# Refining a helical minibinder against a TNase-like protein

The target is a TNase-like domain-containing protein from Hyphomonadaceae, possibly one domain of it: MRQSYRLGIFAVFLAAASCSAPPPENLCDENPECLAGRADAVRPVDGDTYQLQGRRFRLIGYDSPETSPHAECLAEADLGEETVSAVQQIFRDADQVQILFRGVDEYGRGRAHVYLDGVHVGHLLEQRGLAQRWNEDRSEAKPSWCE

The starting binder has 78 residues: QEEDEDLSEEEREERRRQRREARLLAAAFGIAQAISEIFEKAIERAGGDEELQEKIREAYKGMGQALKKAYNEALKAL

The predicted pose of the binder on its target:
């Protein structure tokens, strides 16, 4: 297979910065707790909080900007509002959701990786500048949305 | 509006199926979340005993496989 399938050398030049954060692997093929269903069964609340029939659960692996009043600055609040709109659109455009559970938080909400048509929701948001990778299970510092 | 009478029986049946699918996924999600919580607590209690942790992971894998199989069979029956 020729190397030109990567959208050509011109596309490689234009995408150099955006290729610095490759997508995470879809873990569902090898994890028995992963469930698949229709994407429209999940209702996003904001970038990292979603609902199944009123039960809230949290996206892990990424952090998203908060909306008011929880945002720490105006820039974060603006990004947070954009993220709510973007995640709603991303879910509307998807056919399948896959959910991979990774326990519960201290408040009893499920923690999960979430994939839409095989792609992590956090990665889809990250490509839009609306999420940053964050592995809180390794005690990484939470990303900043304020400069 | 005319949409109440304009929905075909096929469209009404599809909407009922979608609602059942969402409820089934939510129910399976609650079970998977509980299984994941039990696993995390069991690993923590094992206190770094690698042989015991491996047995716990095997049991967890078995429970997850059974749930996924039951969920997928129920989904096909909708």
């Amino acid at each position: 297979m020729r190397q030109s399938y990567r959208l050509g050398i011109f596309a490689v030049f234009l995408a150099a910065a955006s290729c610095s954060a490759p997508p995470p692997e879809n873990l569902c093929d090898e994890n028995p707790e992963c469930l698949a269903g229709r994407a429209d069964a999940v209702r996003p609340v904001d970038g990292d909080t979603y609902q199944l029939q009123g039960r809230r659960f949290r996206l892990i692996g990424y952090d998203s900007p908060e909306t008011s009043p929880h945002a720490e600055c105006l820039a974060e609040a603006d990004l947070g509002e954009e993220t709510v709109s973007a995640v709603q659109q991303i879910f509307r455009d998807a056919d399948q959701v896959q959910i991979l559970f990774r326990g519960v938080d201290e408040y009893g909400r499920g923690r999960a990786h979430v994939y839409l048509d095989g792609v992590h929701v956090g990665h889809l948001l990250e490509q839009r500048g609306l999420a940053q990778r964050w592995n809180e299970d390794r005690s990484e510092a939470k990303p900043s949305w304020c400069e | 509006q005319e949409e109440d009478e304009d929905l075909s029986e096929e469209e009404r049946e599809e909407r009922r199926r979608q609602r059942r699918e969402a409820r089934l996924l939510a129910a399976a999600f609650g079970i998977a979340q509980a299984i994941s919580e039990i696993f995390e607590k069991a690993i923590e209690r094992a206190g770094g005993d690698e042989e015991l942790q491996e047995k716990i992971r095997e049991a967890y894998k078995g429970m997850g496989q059974a749930l996924k199989k039951a969920y997928n069979e129920a989904l096909k029956a909708l």

The binder's first helix lies across target strands bearing Leu35, Arg38, Leu52, Phe57, Ile99, Phe101 and Val104. Its second helix meets the target loop around Pro32. Every structure here is predicted, and each change's effect is inferred by computation, not measured. Each candidate is compared with the parent, the best design so far.

## The Pro32 loop and Ala41

Q: Binder Gln65, in the second helix, rests against target Pro32. Is the predicted effect of Q65S on affinity positive, negative or null?

A: Positive, and this candidate becomes the parent. Ser65 only grazes Pro32, while binder Gln33 gains a hydrogen bond to the backbone of target Gly110 and other contacts shift. The smaller side chain may let the binder settle differently, though no single contact explains the gain.

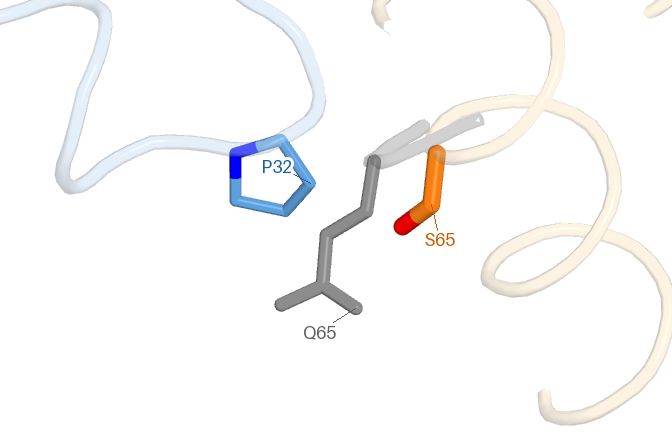
Q65S beside target Pro32, with the old side chain gray, the new one orange and target residues blue. Each close-up shows one of several predicted models, with close polar atoms joined by dashes; a bond that most other predictions lack is treated as absent in the text.

Q: Binder Lys68 touches target Pro32 and hydrogen-bonds to the backbone of Cys28 and Asn31. Where is K68E predicted to land relative to the parent?

A: Below it, so Lys68 stays. Glu68 still touches Pro32 but loses the hydrogen bonds, and binder Gln33 loses its bond to target Gly110. The loop probably offers carbonyl oxygens, to which a carboxylate cannot donate.

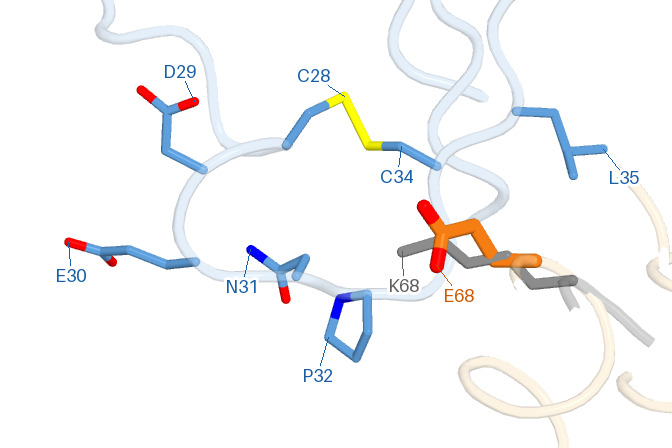
K68E with target Cys28, Asn31 and Pro32.

Q: Binder Ala22, in the first helix, sits against target Ala41. By the best estimate, does A22S strengthen, weaken or preserve binding?

A: It preserves it, by this estimate, and the parent stands. Ser22 makes the same contact, so the added hydroxyl seems to offer little.

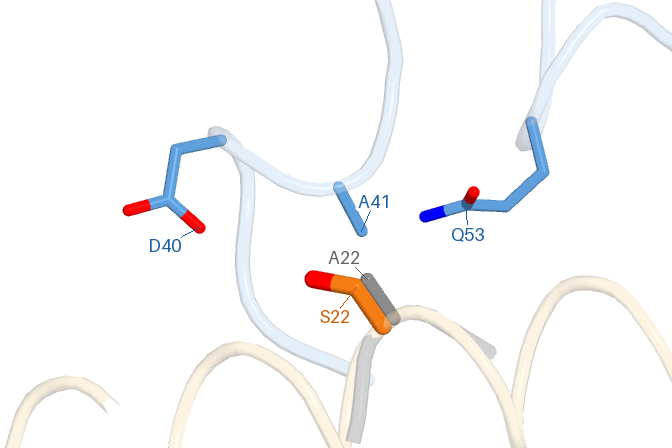
A22S near target Asp40, Ala41 and Gln53.

Q: K68Q replaces the binder lysine that bonds to target Cys28 and Asn31 and touches Pro32. Is its predicted effect positive, negative or null?

A: Positive, making this the new parent. Gln68 keeps those contacts and also bonds to the backbone of target Cys34. A neutral amide can both donate and accept hydrogen bonds, and may be easier than a charge to tuck against this loop.

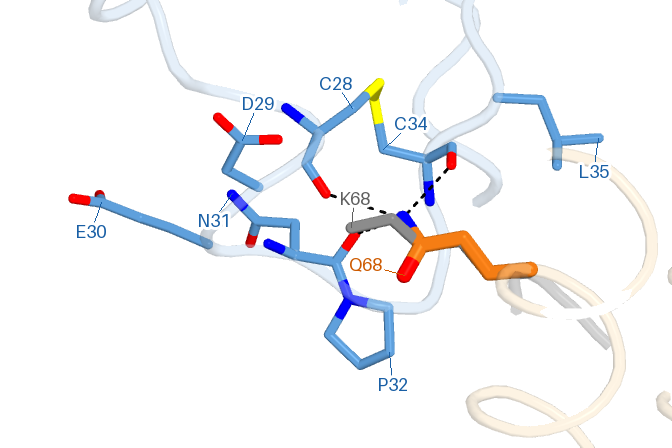
K68Q with target Cys28, Asn31, Pro32 and Cys34.

## The hydrophobic sheet and its margins

Q: Binder Glu14 has no steady contact in the parent, Glu21 leans on target Arg38, and Phe29 nestles among target Leu52, Phe57, Ile99, Phe101 and Gly110. Where is a candidate with E14A, E21A and F29M predicted to land?

A: Far below the parent, and it is dropped. The binder can no longer be placed with confidence. Losing the aromatic ring from the hydrophobic patch is a plausible cause, but removing the acids near target Arg38 could also contribute.

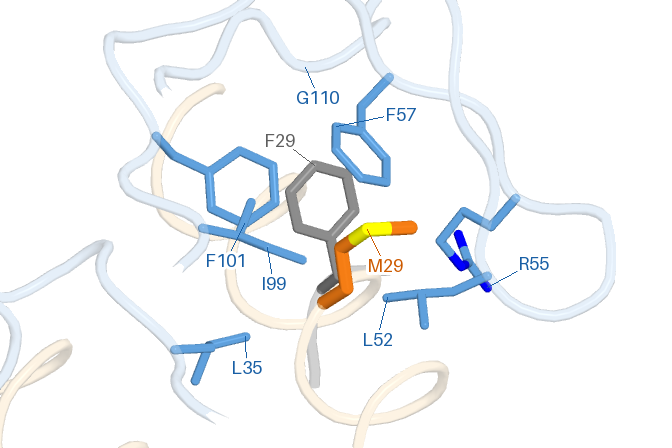
F29M with target Leu52, Phe57, Ile99 and Phe101.

Q: Binder Gln18 touches target Arg38, Ser36 lies against target Phe101 and Val104, and Gly64 just brushes target Pro32. Are Q18A, S36D and G64L together estimated to strengthen, weaken or preserve binding?

A: They strengthen it greatly, by this estimate, and all three pass into the parent. Ala18 still touches Arg38. Asp36 keeps the serine's contacts, adds Gly103 and hydrogen-bonds to the Val104 backbone, while Leu64 reaches target Glu33. The new bond, added packing and a steadier helix without glycine could each help, but their shares cannot be separated.

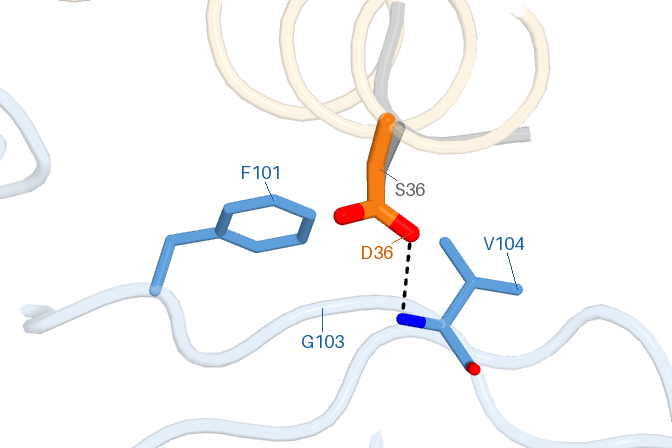
S36D with target Phe101, Gly103 and Val104.

Q: Binder Leu25 contacts target Leu35 and Leu52, Glu37 meets target Val104, and Gln68 bonds to the backbone around target Pro32. Is the predicted effect of L25F, E37L and Q68K positive, negative or null?

A: Negative, so none is kept. Phe25 spreads further, onto target Ala36, Gly37, Ala41 and Val97, but Leu37 hardly reaches Val104, and binder Phe29 and Gln33 lose some packing. The larger ring may nudge the helix out of place, though no substitution is isolated. Lys68 matches the glutamine's bonds, including that to Cys34, so this bond alone may not explain glutamine's earlier advantage.

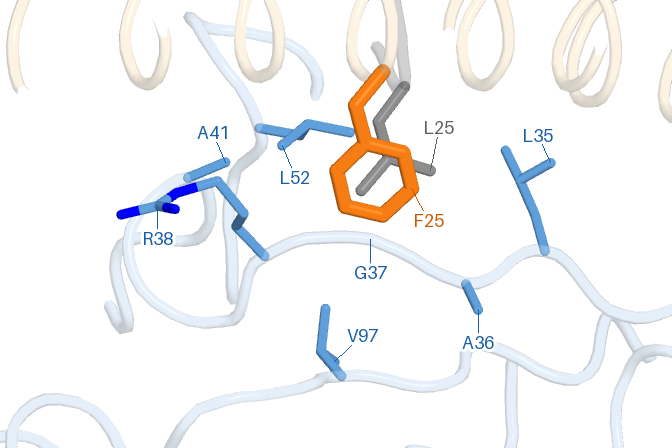
L25F with target Leu35, Ala41, Leu52 and Val97.

Q: Binder Glu21 lies against target Arg38. Where is E21Q predicted to land relative to the parent?

A: On par, and Glu21 stays. Gln21 keeps the contact, which suggests that a negative charge is not essential here.

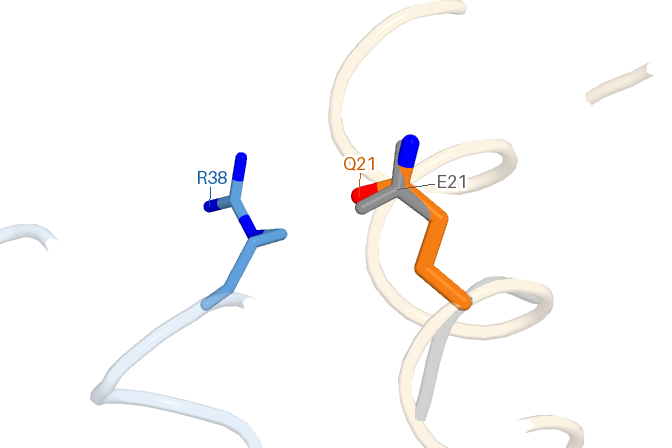
E21Q beside target Arg38, with the old binder laid onto the new pose.

Q: Binder Gln33 touches target Phe101, Val104 and Gly110, bonding to the Gly110 backbone. Is Q33A estimated to strengthen, weaken or preserve binding?

A: It preserves it, by this estimate, and the parent is unchanged. Ala33 retains only the Phe101 contact, so the glutamine's hydrogen bond seems to add little, perhaps because water is an equally good partner.

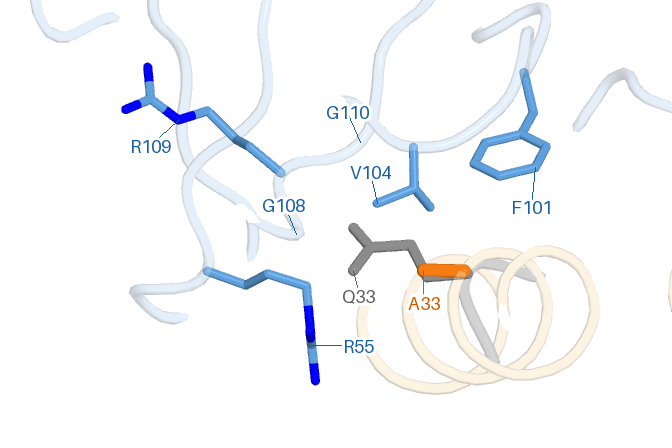
Q33A with target Phe101, Val104 and Gly110.

Q: Binder Ala22 touches target Ala41, and Ala28 touches target Leu35. Binder Asp36 lies along target Phe101, Gly103 and Val104, bonding to the Val104 backbone. Is the predicted effect of A22E, A28F and D36N positive, negative or null?

A: Null, and none is carried forward. Glu22 additionally reaches target Gln53, Phe28 only skims Leu35, and Asn36 reproduces the aspartate's contacts. Unless these effects cancel, position 36 may depend more on shape and hydrogen bonding than on charge.

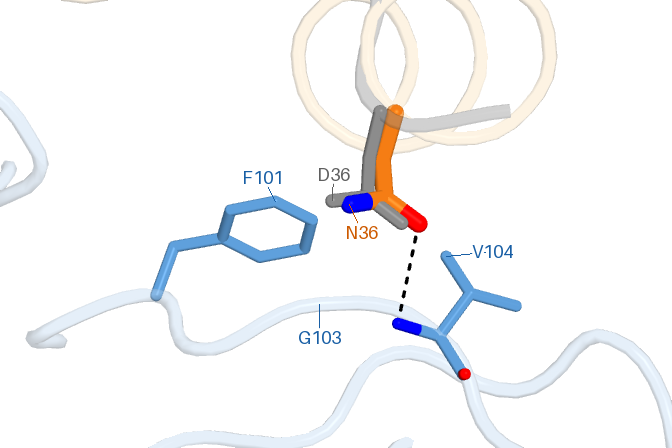
D36N with target Phe101, Gly103 and Val104.

Q: Binder Arg23 is just within reach of target Gln53. Where is R23Q predicted to land?

A: Level with the parent, which stands. Gln23 makes equally faint contact, as might be expected at the rim of the interface.

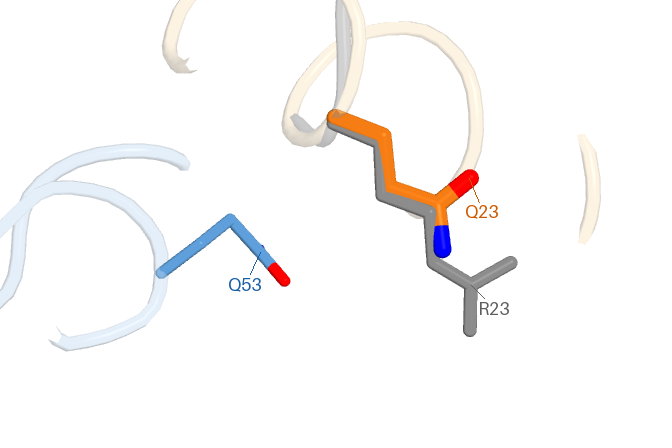
R23Q beside target Gln53.

Q: Q33V replaces the binder glutamine that touches target Phe101 and Val104 and bonds to Gly110. Is it estimated to strengthen, weaken or preserve binding?

A: It preserves it, by this estimate, and Gln33 stays. Val33 contacts Phe101 and Val104 but not Gly110, while binder Phe29 picks up target Arg55. As with alanine, the hydrogen bond looks dispensable.

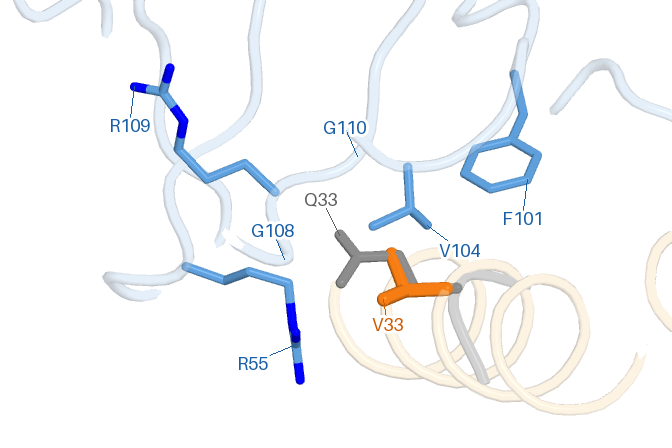
Q33V with target Phe101, Val104 and Gly110.

## Around Leu35 and along the rim

Q: Binder Leu25 sits on target Leu35 and Leu52, and Ile43 has no lasting target contact. Binder Gln68 touches target Pro32 and bonds to Cys28, Asn31 and Cys34. Is the predicted effect of L25M, I43L and Q68W positive, negative or null?

A: Strongly negative, and the candidate is discarded. No reliable binding arrangement emerges. Tryptophan may be too bulky for the loop, although methionine's flexibility at 25 or altered packing within the binder at 43 could share the blame.

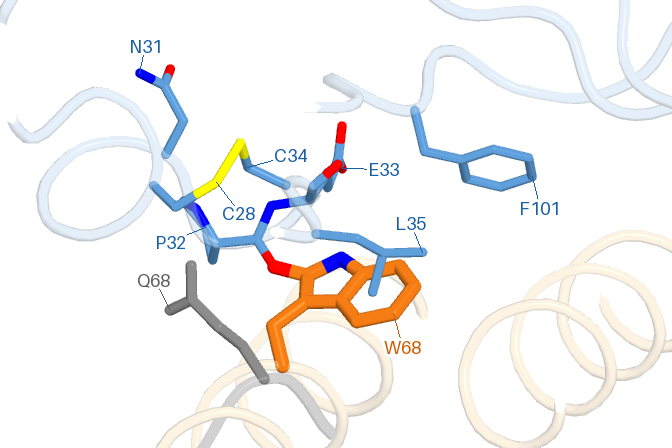
Q68W with target Cys28, Asn31, Pro32 and Cys34.

Q: Binder Glu14 forms a salt bridge with target Arg38 in the current parent. Where is E14Q predicted to land?

A: On par, so Glu14 remains. Gln14 holds no steady contact. The bridge was also absent from an earlier parent, which suggests a loose pairing that contributes little.

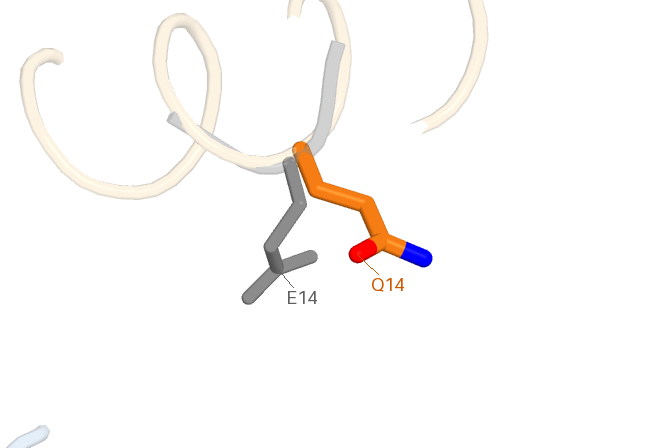
E14Q, with the old binder laid onto the new pose and no target residue close enough to draw.

Q: Binder Glu40 grazes target Val104. Is E40L estimated to strengthen, weaken or preserve binding?

A: It preserves it, by this estimate, and is not adopted. Leu40 also only grazes Val104, probably sitting too far out to bury much hydrophobic surface.

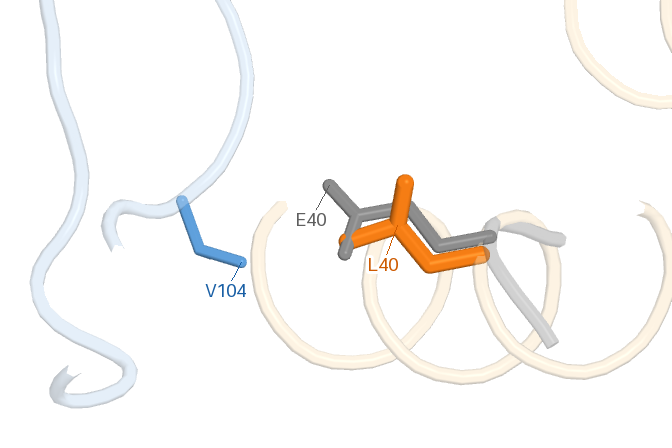
E40L beside target Val104.

Q: R23H replaces the binder arginine that brushes target Gln53. Is its predicted effect positive, negative or null?

A: Null, and the parent stands. His23 forms a hydrogen bond to Gln53, but an exposed bond probably gains little over bonding with water.

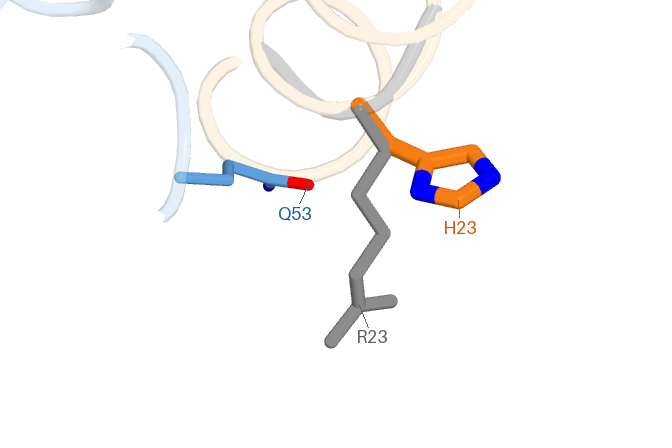
R23H beside target Gln53, with the old binder laid onto the new pose.

## The resulting design

The best design carries Q18A, S36D, G64L, Q65S and K68Q. Its modelled interface is confident, and it is predicted to bind far better than the starting binder.

Its sequence is: QEEDEDLSEEEREERRRARREARLLAAAFGIAQAIDEIFEKAIERAGGDEELQEKIREAYKGMLSALQKAYNEALKAL

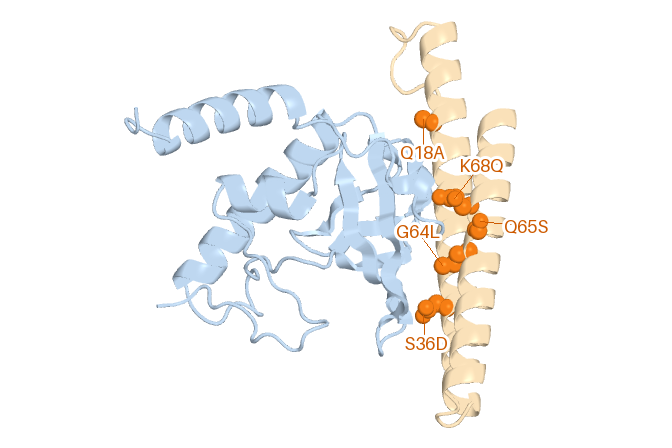
The whole final complex, with the target pale blue, the binder pale orange and side chains that differ from the start as orange spheres.

## What this target wants

The predictions favor a hydrophobic center, with binder Phe29 among target Leu52, Phe57, Ile99 and Phe101, and binder Leu25 on target Leu35 and Leu52. Every candidate altering either fares worse, though always alongside other substitutions. Binder Tyr71, never varied, adds packing on target Leu35 and a bond to the Ala36 backbone.

At the target's Pro32 loop, they favor a slender hydrogen-bond donor at binder position 68, glutamine ahead of lysine, and serine over glutamine at 65. At the target's Val104 backbone, aspartate or asparagine at binder position 36 appears to fit. Asp36, Ala18 and Leu64 are supported only as a group.

The predictions argue against glutamate at 68 and, less directly, against tryptophan there or replacing Leu25 or Phe29. Binder positions 14, 21, 22, 23, 33 and 40 tolerate the single substitutions tried, and an extra hydrogen bond or hydrophobic side chain at the rim brings no predicted gain.